Scientist: What surface does this minibinder cover on its target, a C-type lysozyme inhibitor domain-containing protein from Pseudoalteromonas?

The target sequence: MRTQLLRAAIGVCMAGSAFAAQATIFTCSGVVTKVASHNGNFEVRYNSERFGAQMEPVIIYDTHTYLLGPVLKAIEAGQTSGTIYNLVIENRDGSDTRCYDGESENALIGISKKY

The starting binder: SFVKEILRNELNVEVDDESLRKMSASRKLNFVKAVVEAYISKFRSEHGGRGHGEMVSMAATIANTLNAAANADKPEEAISQEKIEEIIQRALAQ

Folding the sequences together gives this model.
């Protein structure tokens, strides 16, 4: 009895890391319009399909530097054809702002044509 | 600068030298690659394959200018000319 309770309590305590902040991954769509450097990061701007407005930038961090080429292609497609892209975004501070114009630092982790 | 105007006006890329210098070597390399590829793609789209020499000369100018700006603090860590030539040749092959 006591040994089982101790193992269960230890298991719960060791699982305590499970309540650490969790990243939220979501997809927003729009026309990619610009890349700008800021403090050593690349900020990607897009006009939201849903809101018809320029959203707060999403950031390409070092772990996803391979996205820069695809983003530049998306900008060209936006200029020539108005092509809509899906931006896969990770919110890293645990807020649930999704595709709203928010203040959180959102990471770009994927990009693809929507249609 | 002239190169920054090309990036801004042709590619919709806004960069400043301080931010560029703060980047990791891997990010600097990926940035130069991505910009060279985008420039060549856009030039070809606009000129139908004409102006190859002008295109290549400008791609090299862009790459060398960005490399120098990004590595101004430590020129010895700059992207080699052999690597820049490889970047351009790979972009041309696409």
């Amino acid at each position: 009895m006591r040994t089982q309770l101790l193992r269960a309590a230890i298991g719960v305590c060791m699982a305590g890391s499970a309540f650490a902040a969790q990243a939220t991954i979501f997809t927003c769509s729009g026309v990619v319009t610009k890349v700008a450097s800021h403090n050593g990061n690349f900020e990607v701007r897009y006009n939201s399909e849903r809101f018809g407005a320029q959203m707060e930038p999403v950031i390409i961090y070092d772990t996803h530097t391979y996205l820069l080429g695809p983003v530049l292609k998306a900008i060209e497609a936006g200029q020539t054809s108005g092509t809509i892209y899906n931006l896969v975004i990770e919110n890293r501070d645990g807020s649930d702002t999704r595709c709203y114009d928010g203040e959180s630092e959102n990471a770009l982790i994927g990009i693809s044509k929507k249609y | 600068s002239f190169v920054k105007e090309i990036l801004r006006n042709e590619l919709n890329v806004e960069v400043d030298d301080e931010s560029l210098r703060k980047m990791s070597a891997s990010r600097k390399l990926n940035f130069v690659k991505a910009v060279v590829e985008a420039y060549i793609s856009k030039f070809r789209s606009e000129h139908g394959g004409r102006g190859h020499g002008e295109m290549v000369s400008m791609a090299a100018t862009i790459a060398n200018t960005l490399n120098a700006a990004a590595n101004a603090d430590k020129p010895e860590e700059a992207i080699s000319q052999e690597k820049i030539e490889e970047i351009i040749q790979r972009a041309l092959a696409q």

Colleague: It covers a strand, the adjoining loop and one face of a helix. A binder loop pairs with the backbone of target Val35 and Ser37, while binder helix 3 lies across target Phe42, Thr65, Leu68 and Leu72. Every structure and binding outcome here is computed, with nothing measured.

Scientist: Round one makes p.Val15Tyr and p.Ser19Asn. Both original residues rest on target Ser37, and Ser19 hydrogen-bonds to the target's Asn39 backbone. What happens?

Colleague: The pair ranks lower. Asn19 adds contact with target His38, but Tyr15 only grazes Ser37, and binder Asp16 loses a hydrogen bond there. Larger side chains may crowd this spot.

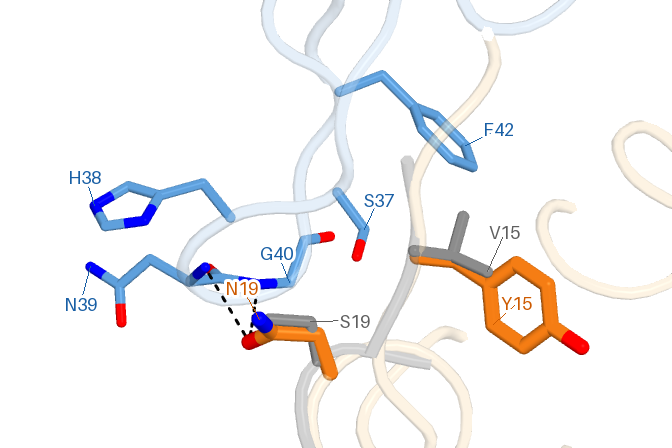
The p.Val15Tyr and p.Ser19Asn changes near target Ser37 to Gly40, with old side chains gray, new ones orange and target residues blue. Dashes in these pictures mark polar contacts in a single prediction; the description keeps to bonds found in a majority of the models.

Scientist: What about p.Leu11Ala with p.Phe31Tyr? Leu11 brushes target Ile75, and Phe31 sits against target Phe42 and Leu68.

Colleague: They are predicted to impair binding severely. No reliable bound arrangement emerges, so either change could be responsible.

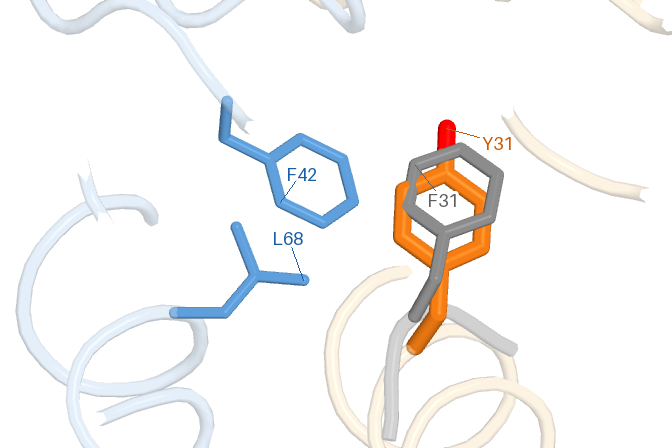
The p.Phe31Tyr change beside target Phe42 and Leu68.

Scientist: And p.Phe31Ile alone, at that same hydrophobic patch?

Colleague: It ranks far lower. Ile31 reaches both target residues, but binder Arg27 loses contact with target Phe42 and Tyr61. A branched side chain probably fills the space less well than a flat ring.

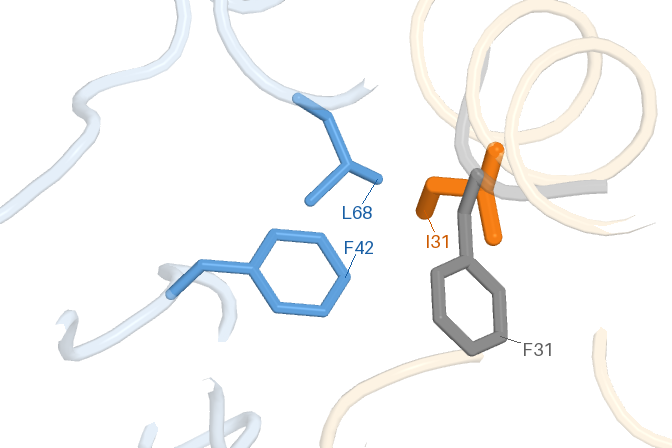
The p.Phe31Ile change beside target Phe42 and Leu68.

Scientist: Next is p.Ala38Gly, where the alanine touches target Leu72.

Colleague: The design drops far down the ranking. Glycine makes no lasting contact, and losing the methyl group likely costs both packing and helix stability.

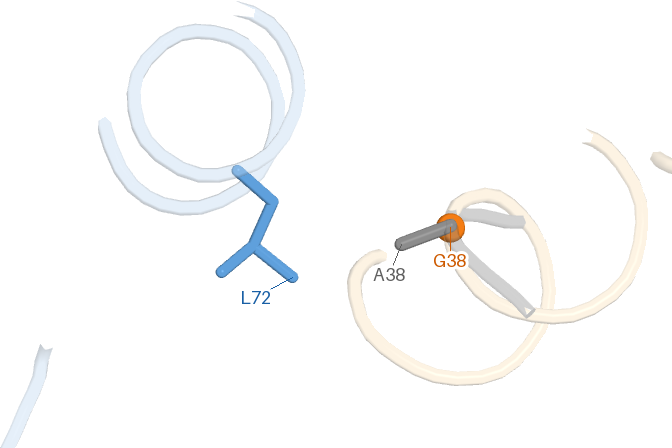
The p.Ala38Gly change opposite target Leu72.

Scientist: How does p.Ser19Asn fare by itself, replacing the serine against target Ser37 and Asn39?

Colleague: It is predicted to impair binding greatly. Again Asn19 reaches target His38 while binder Asp16 loses a hydrogen bond to target Ser37, suggesting that the larger amide disturbs its neighbors.

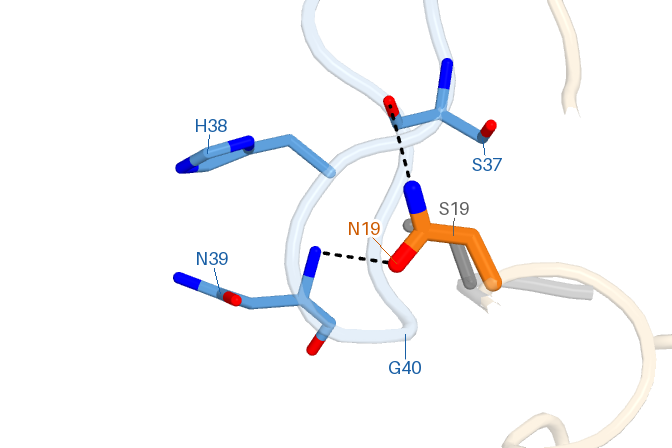
The p.Ser19Asn change beside target Ser37 to Gly40.

Scientist: Now p.Asn12Met and p.Lys42Glu. Asn12 pairs with the target's Val35 backbone, touches Ile75 and hydrogen-bonds to Gln79. Lys42 skims target Glu76 and Gln79.

Colleague: That combination ranks lower. Met12 keeps the backbone pairing but loses the Gln79 bond, and Glu42 puts negative charge near target Glu76. Either could matter.

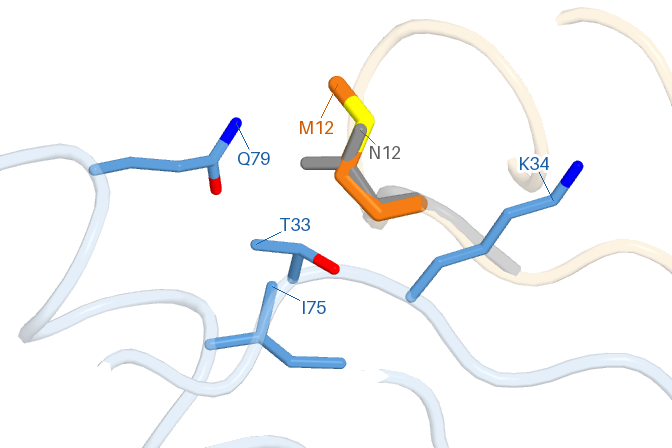
The p.Asn12Met change among target Thr33, Lys34, Ile75 and Gln79.

Scientist: Does p.Lys28Phe matter, given that Lys28 has no stable target contact?

Colleague: It is predicted to impair binding. Phe28 makes no stable contact either, yet binder Asp16 and Ser19 lose hydrogen bonds to the target, perhaps through a shift within the binder.

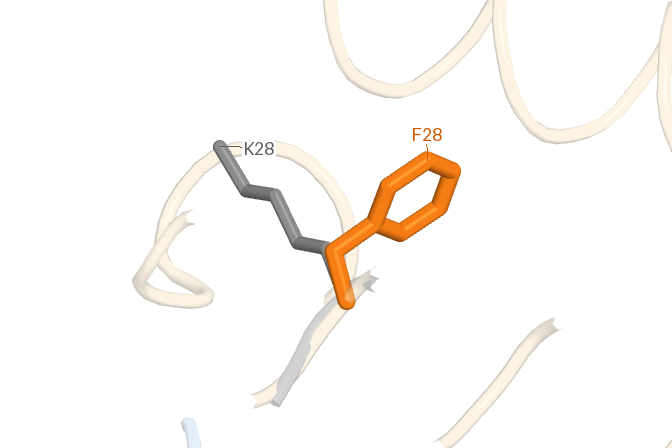
The p.Lys28Phe change, with no target residue close enough to draw.

Scientist: Then comes p.Ser26Lys, where the serine just grazes target Thr65.

Colleague: This ranks higher and becomes the current lead. Lys26 also only grazes Thr65, so the contacts don't explain the gain.

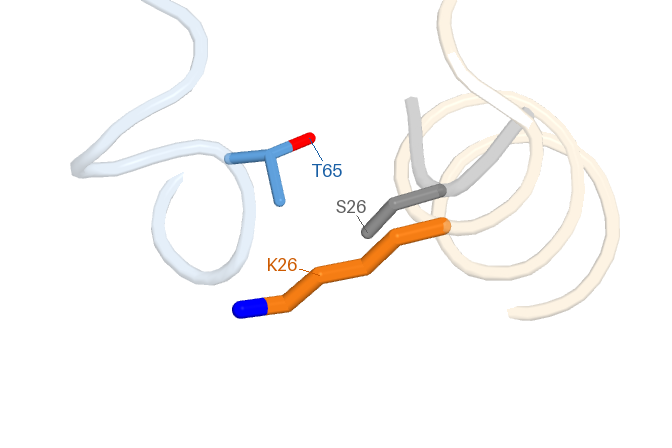
The p.Ser26Lys change near target Thr65.

Scientist: On that lead, what of p.Val15Leu and p.Ser19Thr, replacing the two residues against target Ser37?

Colleague: Together they rank far lower. Leu15 hardly reaches Ser37, and both Thr19 and binder Lys22 lack the earlier hydrogen bonds to target Asn39. Even modest extra bulk may fit poorly here.

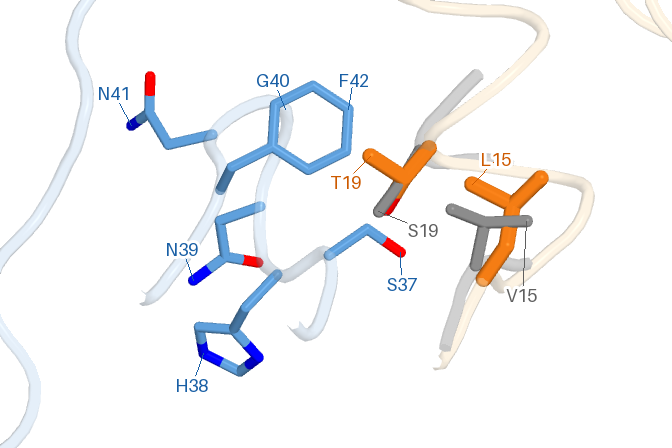
The p.Val15Leu and p.Ser19Thr changes beside target Ser37 to Phe42.

Scientist: Consider p.Glu14Met with p.Ser41Ala. Glu14 pairs with the backbone of target Val35 and Ser37 and touches Ala36; Ser41 hydrogen-bonds to target Glu76.

Colleague: The prediction is impaired binding. Met14 preserves those contacts, whereas Ala41 loses its bond. That loss may contribute, as may removing a negative charge near target Lys34.

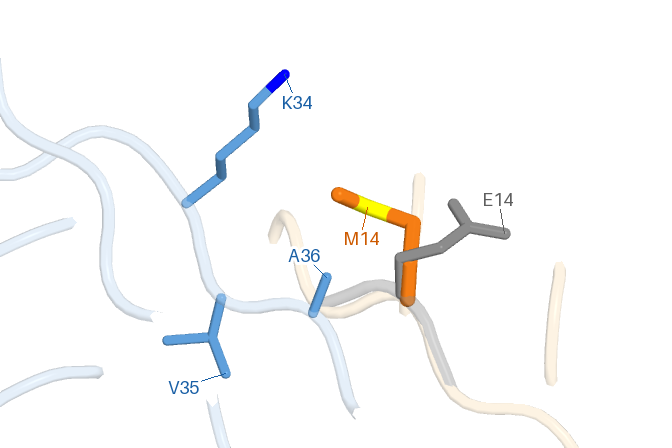
The p.Glu14Met change beside target Lys34, Val35 and Ala36.

Scientist: What does p.Met23Ser do? The methionine lies against target Gly40 and Phe42.

Colleague: It ranks lower. Ser23 hydrogen-bonds to the Gly40 backbone, but both it and binder Arg27 lose contact with target Phe42. In this setting, the new bond apparently doesn't repay the lost packing.

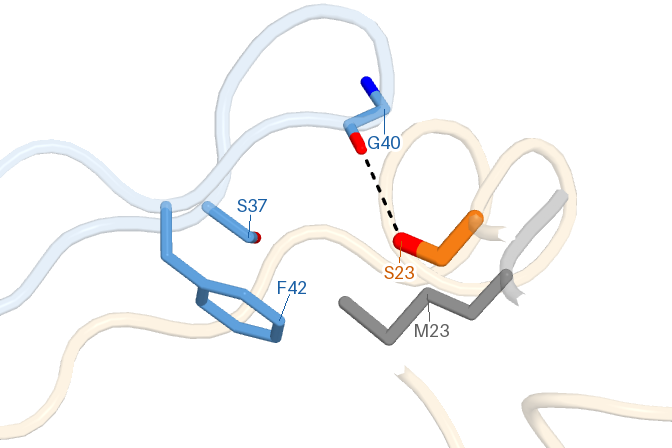
The p.Met23Ser change near target Ser37, Gly40 and Phe42.

Scientist: And p.Leu7Ala, at a helix 1 position with no persistent target contact?

Colleague: A large impairment of binding is predicted. The complex has no dependable arrangement, possibly because Leu7 supports the binder's own fold.

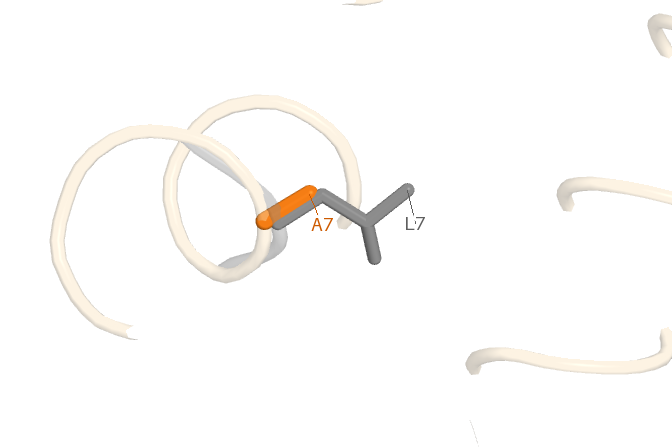
The p.Leu7Ala change, with no target residue close enough to draw.

Scientist: Next are p.Leu11Phe and p.Met23Thr. Leu11 brushes target Ile75, while Met23 covers target Gly40 and Phe42.

Colleague: The result ranks far lower. Thr23 bonds to the Gly40 backbone and touches Phe42. Phe11 still only brushes Ile75, but binder Asn12 loses target Ile75 and Gln79, so the ring may displace that loop.

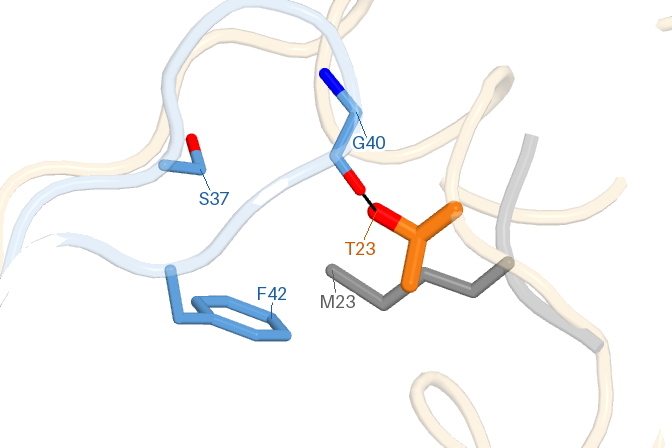
The p.Met23Thr change near target Ser37, Gly40 and Phe42.

Scientist: How about p.Glu10Arg and p.Val15Ser? Glu10 skims target Gln79, and Val15 rests on target Ser37.

Colleague: These are predicted to impair binding sharply. Both new residues make only glancing contact. Valine may fit best, though position 15 never changes alone.

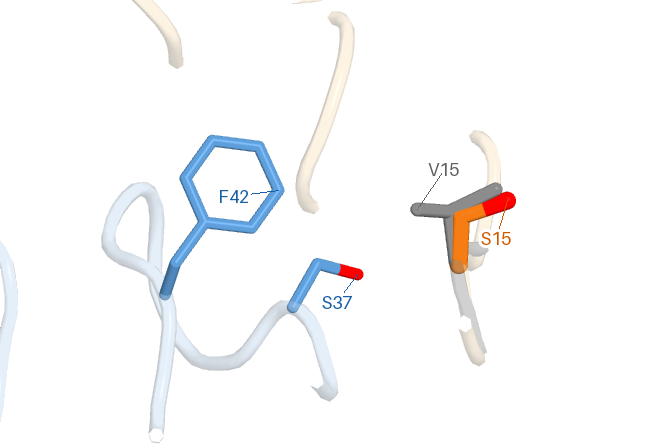
The p.Val15Ser change near target Ser37 and Phe42.

Scientist: Now p.Ala38Gly returns on the current lead, again at the contact with target Leu72.

Colleague: Once more it ranks far lower. The contact disappears, reinforcing the likely value of that methyl group.

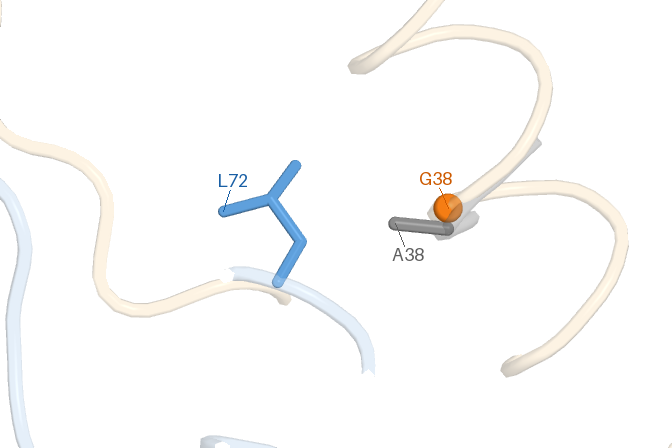
The p.Ala38Gly change opposite target Leu72.

Scientist: Then p.Asn12Thr and p.Arg27Leu. Asn12 meets target Val35, Ile75 and Gln79. Arg27 forms a salt bridge with target Asp62, touches Phe42, and hydrogen-bonds to Asn41 and the backbones of Gly40, Ile60 and Tyr61.

Colleague: The pair is predicted to improve binding and becomes the current lead. Thr12 keeps the Val35 and Gln79 bonds, trading Ile75 for target Lys34. Leu27 gives up the polar network and lies against target Phe42 and Thr65. Burying arginine's charge may cost more than its bonds repay, but this round cannot separate the changes.

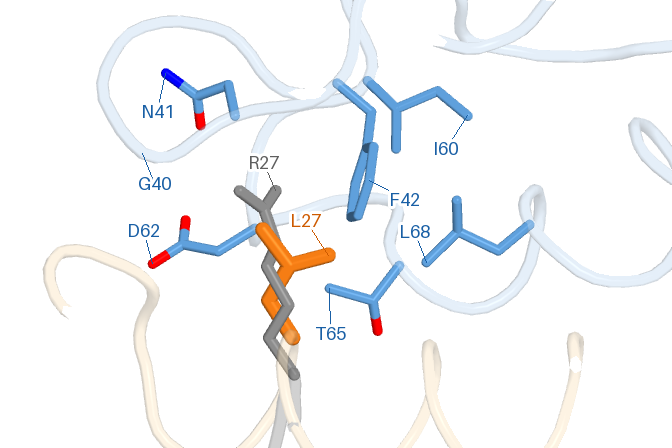
The p.Arg27Leu change among target residues including Phe42, Asp62 and Thr65.

Scientist: What follows from p.Thr12Asn with p.Met23Ser? Thr12 meets target Lys34, Val35 and Gln79; Met23 touches target Gly40, Asn41 and Phe42.

Colleague: This ranks higher, and both changes enter the current lead. Asn12 regains target Ile75, Ser23 bonds to the Gly40 backbone, and binder Leu27 reaches target Asn41. The design differs from the earlier, lower-ranking Ser23 variant only at position 27, so leucine is favored there alongside Ser23, perhaps because it keeps target Phe42 covered.

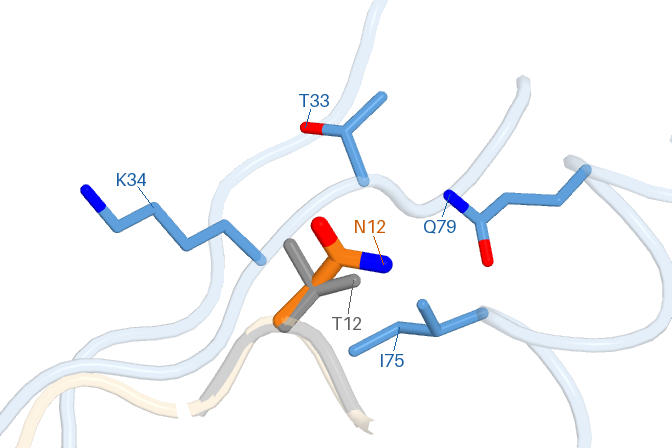
The p.Thr12Asn change among target Thr33, Lys34, Ile75 and Gln79.

Scientist: And p.Lys26Glu, where the lysine now rests on target Thr65?

Colleague: The ranking is essentially unchanged, so Lys26 stays. Glu26 keeps that contact and adds a hydrogen bond to Thr65. Positive charge seems unnecessary here.

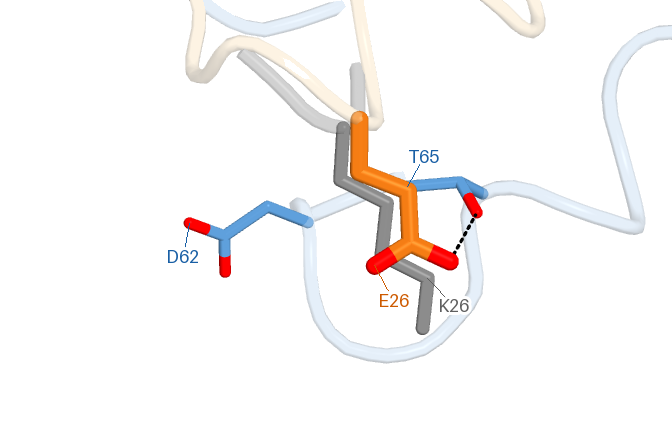
The p.Lys26Glu change near target Asp62 and Thr65.

Scientist: Which design is best overall?

Colleague: The one carrying p.Met23Ser, p.Ser26Lys and p.Arg27Leu. It ranks far higher than the start, with a confidently predicted interface.

Its sequence: SFVKEILRNELNVEVDDESLRKSSAKLKLNFVKAVVEAYISKFRSEHGGRGHGEMVSMAATIANTLNAAANADKPEEAISQEKIEEIIQRALAQ

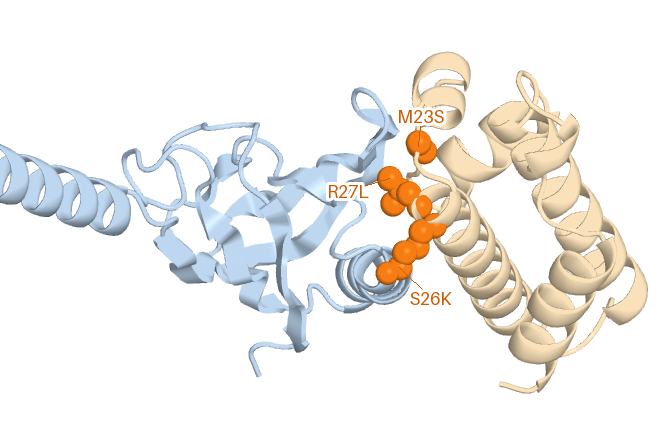
The final complex, with the target pale blue, the binder pale orange and side chains that differ from the start as orange spheres.

Scientist: So what does this target want from a binder?

Colleague: The predictions favor backbone pairing from binder Asn12 and Glu14 to target Val35 and Ser37, with a polar side chain at 12 reaching target Gln79. Beside the target's Ser37 to Gly40 stretch, they favor compact Val15 and Ser19. Helix 3 supplies hydrophobic packing: Leu27 and aromatic Phe31 on target Phe42, Ala34 on target Leu68, and Ala38 on target Leu72. Binder Ser23 suits the target's Gly40 backbone when Leu27 is present, and position 26 accepts a long side chain of either charge beside target Thr65.

They disfavor extra bulk at binder position 19, isoleucine at 31 and glycine at 38. They also argue against shrinking Leu7 or making Lys28 aromatic, even though neither steadily touches the target.